Our target is a DUF2489 domain-containing protein from Bacteroidota, and our binder is a helical minibinder of 88 residues.

Here is the target sequence: MTPEEKEGQRFINKMVSNARAIISNQVALPLGVYKMNQIISWLEPYKKTDDVDVSIFRDYDLNVDDLPVGTERLQWNIEKLIEFEKEFDETNRIFKADILRKCRELIDTYASDNSKESEE

And here is the starting binder: SKYSAEEITDWLGRQFHWIVSLFAVFEDEYDAEVFRIEASGLERLMSGVRKVLEEVDDLTEEQRAFLESLLQDTSDFYDEIKRLLAAQ

In silico complex, binder last:
Amino acid sequence: MTPEEKEGQRFINKMVSNARAIISNQVALPLGVYKMNQIISWLEPYKKTDDVDVSIFRDYDLNVDDLPVGTERLQWNIEKLIEFEKEFDETNRIFKADILRKCRELIDTYASDNSKESEE
Amino acid sequence: SKYSAEEITDWLGRQFHWIVSLFAVFEDEYDAEVFRIEASGLERLMSGVRKVLEEVDDLTEEQRAFLESLLQDTSDFYDEIKRLLAAQ
């Protein structure tokens, strides 16, 4: 593979790994989706994700845009964090099943591309 | 208290999950100041878990076991964050 192809494949592997982390709840959902959108933006120059509609991850981010997701959370008082958790919970109730379904689709589509199975 | 033992237990577990997730997603943006802030958040979380274990009378055996495990996990992650901070 060319260096460019190796780099695109590395980002594909990160996308699949992140999808697995979201499904297994290894990261909080808003942060997993944030990272997914970051990886998708890295993949754009390589045109590797054109086969799968990934817009749900951006849609989720837009719906939580006014909520604190980043390191600024580390400095909030406890009562405010509880209020934010309720808002996240409501959004997650709406989006989570579809996000998990898309993560599974990404795994099925791109993890099998790395398979050693021969097709004849 | 304002919250049931179950609500407090769930909330503390979710705060640890958030703190670990913040590091996992944003670690490439962490400088010494952000590591200190993370460590401070973990200190507050450990203090909160200890306080619940000491002061909440109606914890079930399962809730107590969960909180003891959470305190250990939080302490382990705190030690890791302090180690990374010292390496800055």

The site on the target has two main stretches. One includes V27, A28, L31 and K35; the other runs from the loop at V69, past L74, I78 and I82, to F88. Everything I describe, structures and binding outcomes alike, is computed rather than measured. Each round changes the binder, starting from the best design so far, the current lead.

## Round 1: K2L and Y30F

K2L with Y30F is likely, relative to the start, detrimental to predicted binding. Leucine cannot keep K2's salt bridge to target E79, and phenylalanine loses Y30's contact with target T71. Either loss could matter, and we keep neither change.

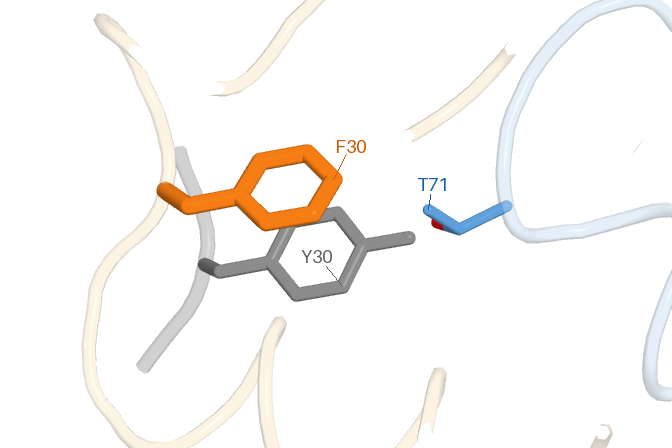
Y30F beside target T71, with the old side chain gray, the new one orange and the target blue. The close-ups each come from a single predicted structure, whose polar contacts are dashed; a bond that most other predictions lack is treated as absent in the text.

## Round 2: L22E and F26M

The computed verdict on L22E with F26M is reduced binding. Glutamate hydrogen-bonds to the target's G70 backbone but loses target L74, and its charge probably sits poorly among greasy neighbors. Methionine gives up F26's packing against target L31, Y34, G70 and T71. We stay with the start.

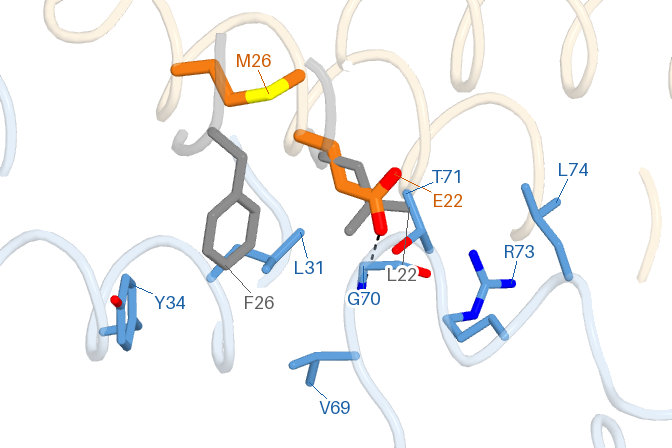
L22E and F26M among target L31, Y34, G70, T71 and L74.

## Round 3: S21W and F26M

Given S21W and F26M, we would expect greatly diminished binding. The binder can no longer be placed reliably, so we have no new contacts to read. The original serine nestles against target V27, A28 and L31 and hydrogen-bonds to the A28 backbone. Tryptophan may not fit, though F26M could share the blame. Both are dropped.

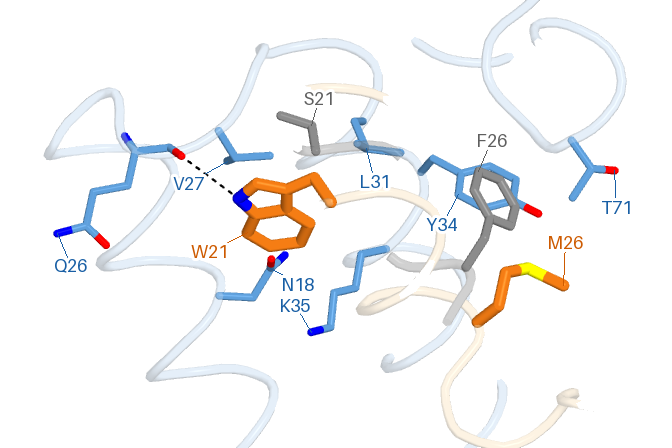
S21W and F26M with target V27, L31, Y34 and T71.

## Round 4: W11M and G48V

Next come W11M and G48V, predicted to bind far more tightly than the current lead. Tryptophan rests on target I78 and I82; methionine also reaches L81 and E85, perhaps because a flexible chain follows that helix better. Position 48 makes no lasting target contact either way, though valine might help within the binder's second helix. We cannot divide the credit, and both go forward.

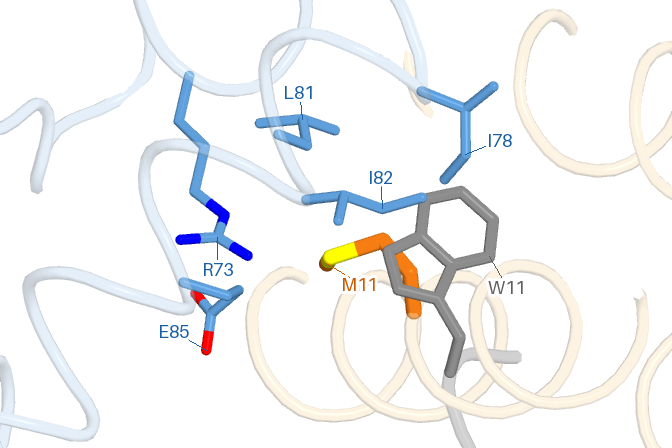
W11M against target I78, L81, I82 and E85.

## Round 5: A24I

As for A24I, predicted binding improves. Alanine only grazes target V27, whereas isoleucine lies against both Q26 and V27. The larger hydrophobic side chain seems to cover surface that alanine leaves open, and it joins the current lead.

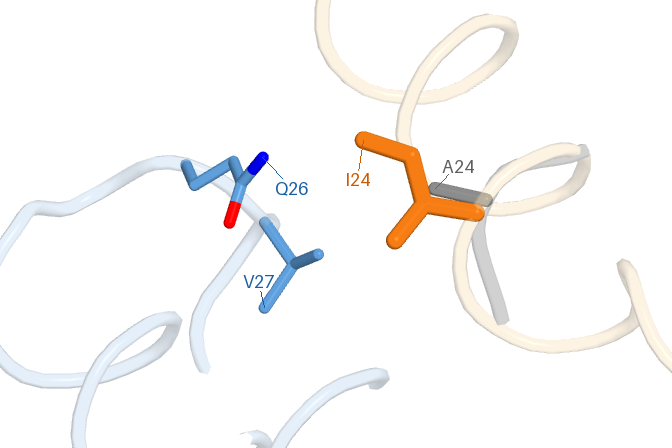
A24I beside target Q26 and V27.

## Round 6: I24V and G41N

Following I24V and G41N, the binder is predicted to bind more weakly. Valine, one carbon shorter, loses target Q26 and scarcely reaches V27. Asparagine adds a hydrogen bond to the backbone of target L74, which glycine only brushes, but the pair still falls behind and is set aside.

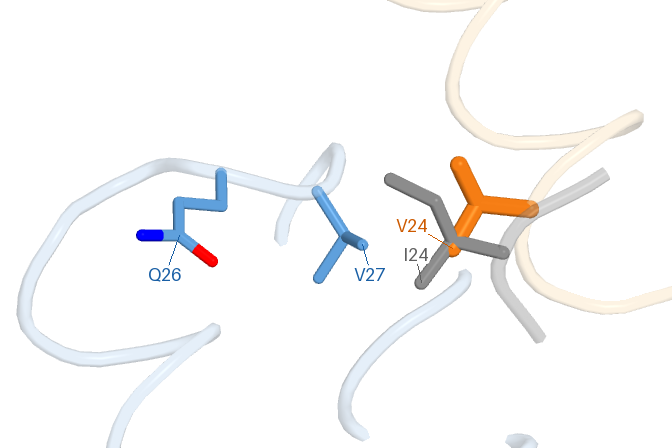
I24V beside target Q26 and V27.

## Round 7: V25Y

V25Y is likely neutral for modelled binding. Tyrosine still touches target L31 and K35, adds V27 and G32, and hydrogen-bonds to N18. However, the backbone hydrogen bond to target K35 disappears, as do some contacts of binder Y3 and M11. Gains and losses may cancel, and valine stays.

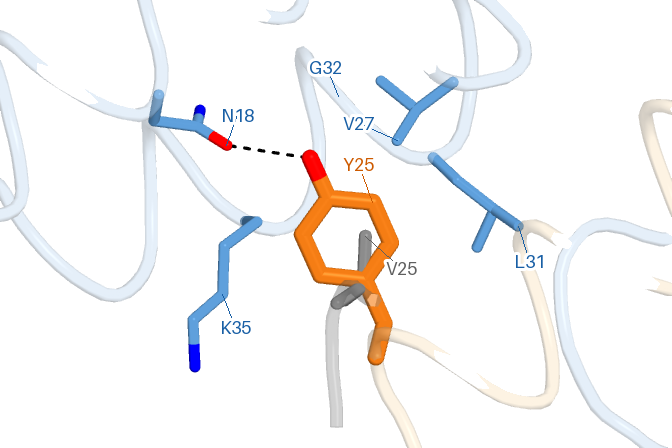
V25Y among target N18, V27, L31, G32 and K35.

## Round 8: I24Y

The computed verdict on I24Y is essentially unchanged binding. Tyrosine holds on to target V27, exchanging Q26 for A21 and a hydrogen bond to N18. That looks like an even trade, so we keep isoleucine.

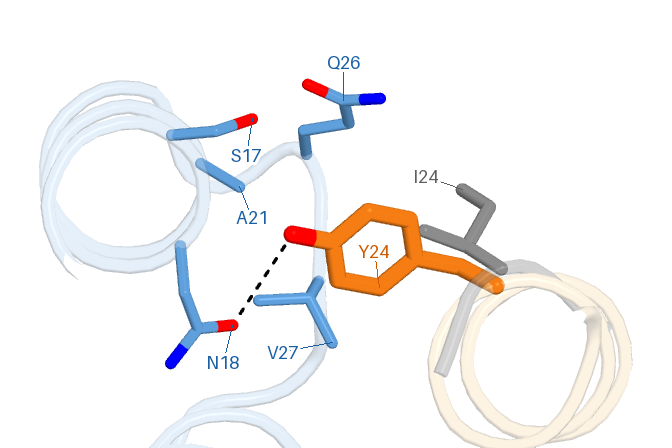
I24Y with target N18, A21, Q26 and V27.

## Round 9: S1V and I24L

Given S1V and I24L, we would expect diminished binding. Leucine meets target Q26 and V27 just as isoleucine does, and neither residue at position 1 engages the target steadily. The contacts don't explain this one, and the current lead stands.

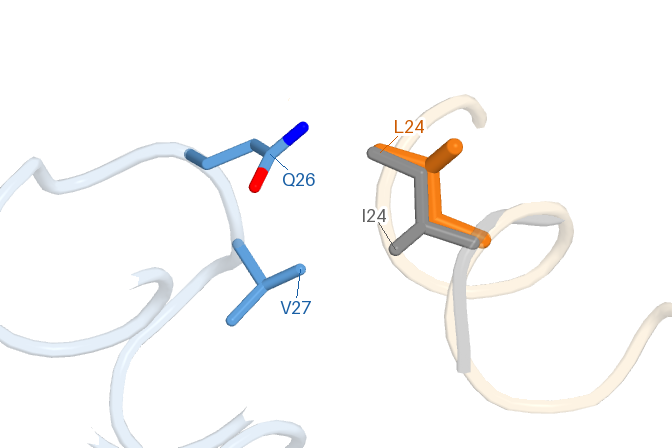
I24L beside target Q26 and V27.

## Round 10: Y3H and W18F

Now Y3H and W18F: in the prediction, probably indistinguishable from the current lead. Histidine keeps target E79 and I82 but loses the hydrogen bond to E83. Phenylalanine keeps target V69 and R73 and picks up G70 and L74, while surrendering A28, P30, L31, F88 and the hydrogen bond to V69's backbone. The smaller ring apparently finds another workable seat, but we adopt neither change.

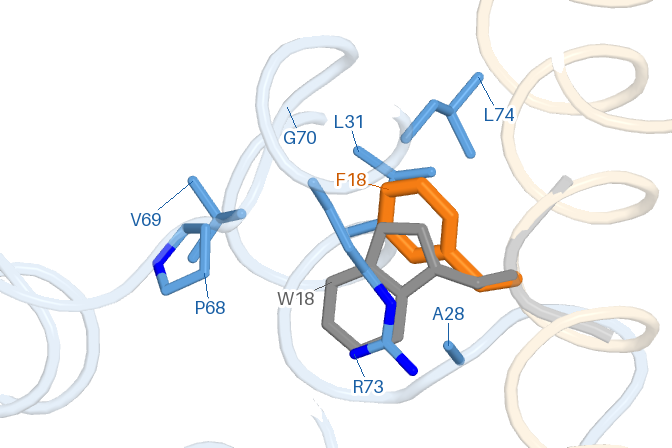
W18F among target A28, L31, V69, G70, R73 and L74.

## Round 11: S1N and Q15E

With S1N and Q15E, predicted binding suffers. Glutamate turns Q15's hydrogen bond with target R73 into a salt bridge, while position 1 remains unengaged. However, binder W18 trades its bond to the target's V69 backbone for one to E85. That shift, or the cost of partly burying a charge, may outweigh the bridge. We discard the pair.

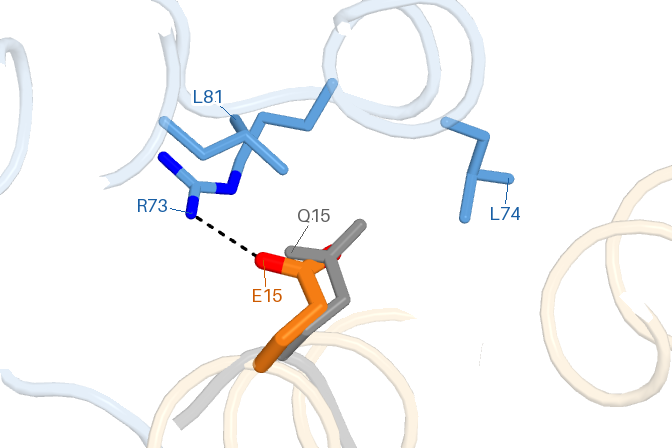
Q15E with target R73, L74 and L81.

## Round 12: E7R and S21M

Following E7R and S21M, the binder is expected to bind much more weakly. Arginine settles against target I82, which glutamate hardly reaches. Methionine keeps target V27 but loses L31 and the A28 backbone hydrogen bond, and binder H17 lets go of target N25 and A28. As in round 3, bulk at position 21 is the suspect, though again it isn't tested alone. Neither change survives.

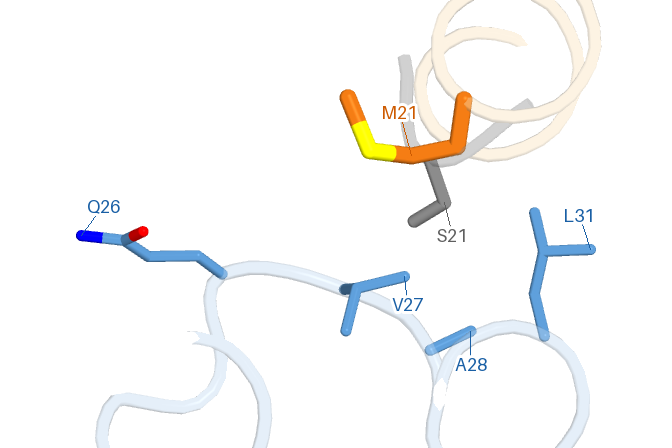
S21M with target Q26, V27, A28 and L31.

## Round 13: M11W and V25Q

M11W with V25Q is likely very detrimental to predicted binding. Tryptophan retains methionine's partners and even hydrogen-bonds to the target's L81 backbone, but binder Y3 and L12 lose contacts nearby. Glutamine brings a polar group toward target L31, and the backbone bond to K35 goes. Either change could be responsible, so the current lead holds.

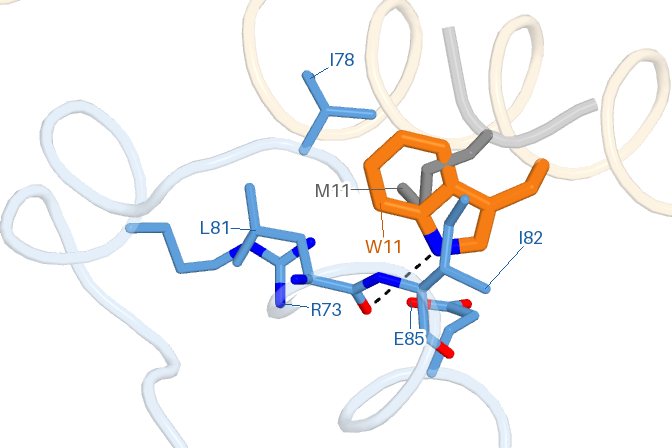
M11W against target I78, L81, I82 and E85.

## Round 14: R14Y and V34F

The computed verdict on R14Y with V34F is greatly improved binding. Notice that we lose arginine's salt bridges to target E85 and D89, while tyrosine lies against A28 and E85. Phenylalanine reaches target T71, where valine has no stable contact, and binder H17 gains a hydrogen bond to the target's A28 backbone. Added packing plausibly outweighs the lost charge pairs. Both changes enter the current lead, their separate contributions unknown.

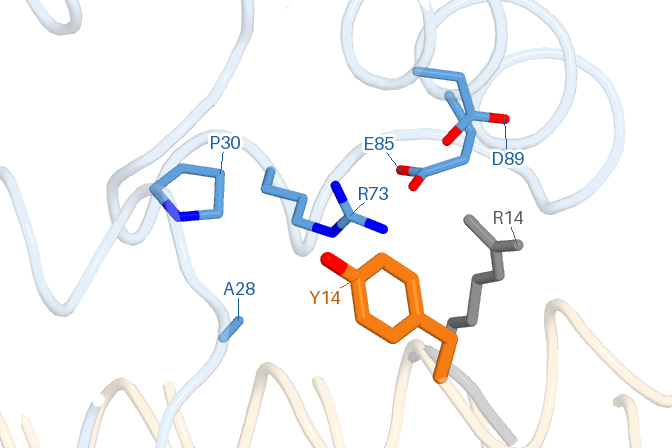
R14Y with target A28, E85 and D89.

## Round 15: Y14N and V25M

Given Y14N and V25M, we would expect sharply diminished binding. The short asparagine loses target A28 and only skims E85. Methionine gains target V27 but gives up L31, Y34 and the backbone bond to K35. Binder H17 also loses its new contacts. Packing appears to loosen at both positions, and we keep neither change.

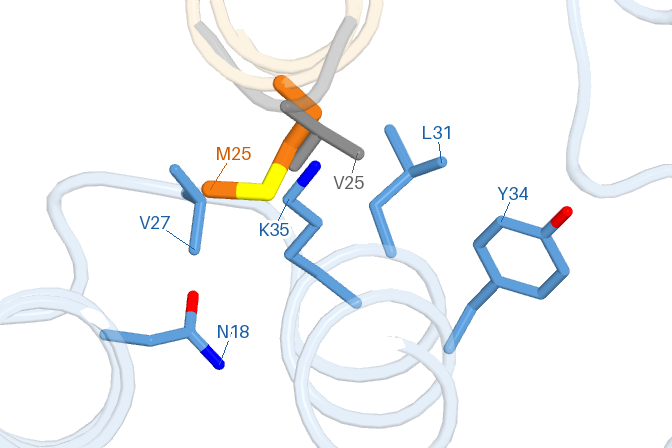
V25M among target V27, L31, Y34 and K35.

## Round 16: Y3F and L22F

Consider Y3F and L22F: as modelled, probably looser than the current lead. Removing Y3's hydroxyl removes its hydrogen bond to target E83. Binder F22 keeps leucine's partners and adds target V69, yet binder Y14, H17 and W18 all lose contacts, which suggests crowding. We leave both behind.

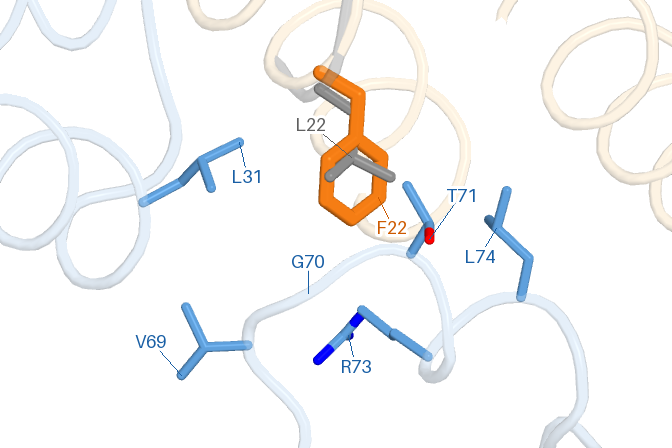
L22F among target L31, V69, G70, T71 and L74.

## Round 17: G41N

With G41N alone, predicted binding suffers badly. Asparagine presses on target L74, which glycine hardly meets, this time without a hydrogen bond. Elsewhere, binder H17 loses target N25 and Q26, and binder V25 loses target Y34. A side chain here may nudge the binder out of position, which could also contribute to round 6. Glycine stays.

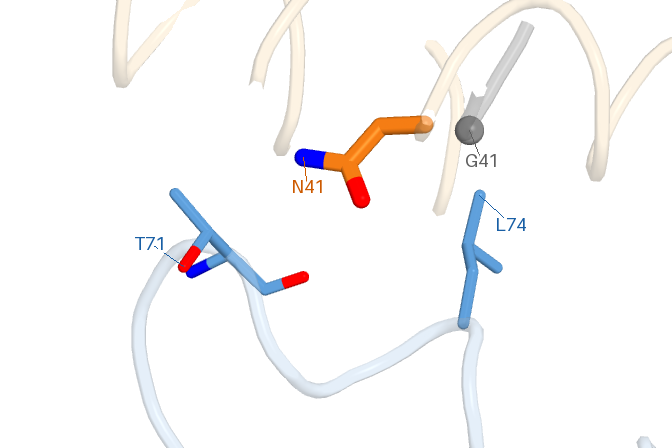
G41N beside target T71 and L74.

## What this target wants

The best design overall comes from round 14. It carries W11M, R14Y, A24I, V34F and G48V, and is predicted to bind far better than the start.

Here is its sequence: SKYSAEEITDMLGYQFHWIVSLFIVFEDEYDAEFFRIEASGLERLMSVVRKVLEEVDDLTEEQRAFLESLLQDTSDFYDEIKRLLAAQ

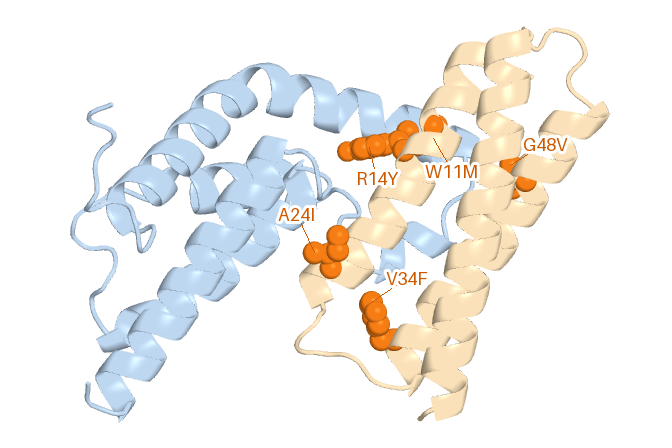
The final complex, with the target pale blue, the binder pale orange and side chains that differ from the start as orange spheres.

The predictions favor a largely hydrophobic face on the binder's first helix: flexible methionine at 11, aromatic rings at 14 and 18, leucine at 22, isoleucine or tyrosine at 24, and valine or tyrosine at 25. Binder H17 and the small, polar S21 anchor that face to the target's backbone around A28. At the edges, the favored design has Y3 bonding to target E83, F26 on target Y34, and F34 on target T71.

They disfavor asparagine in place of glycine at 41 and, less certainly because these changes come in pairs, bulk at 21, glutamate at 15 or 22, and loss of the rings at 14 or 26. Above all, they favor new contacts that leave the neighboring ones largely in place.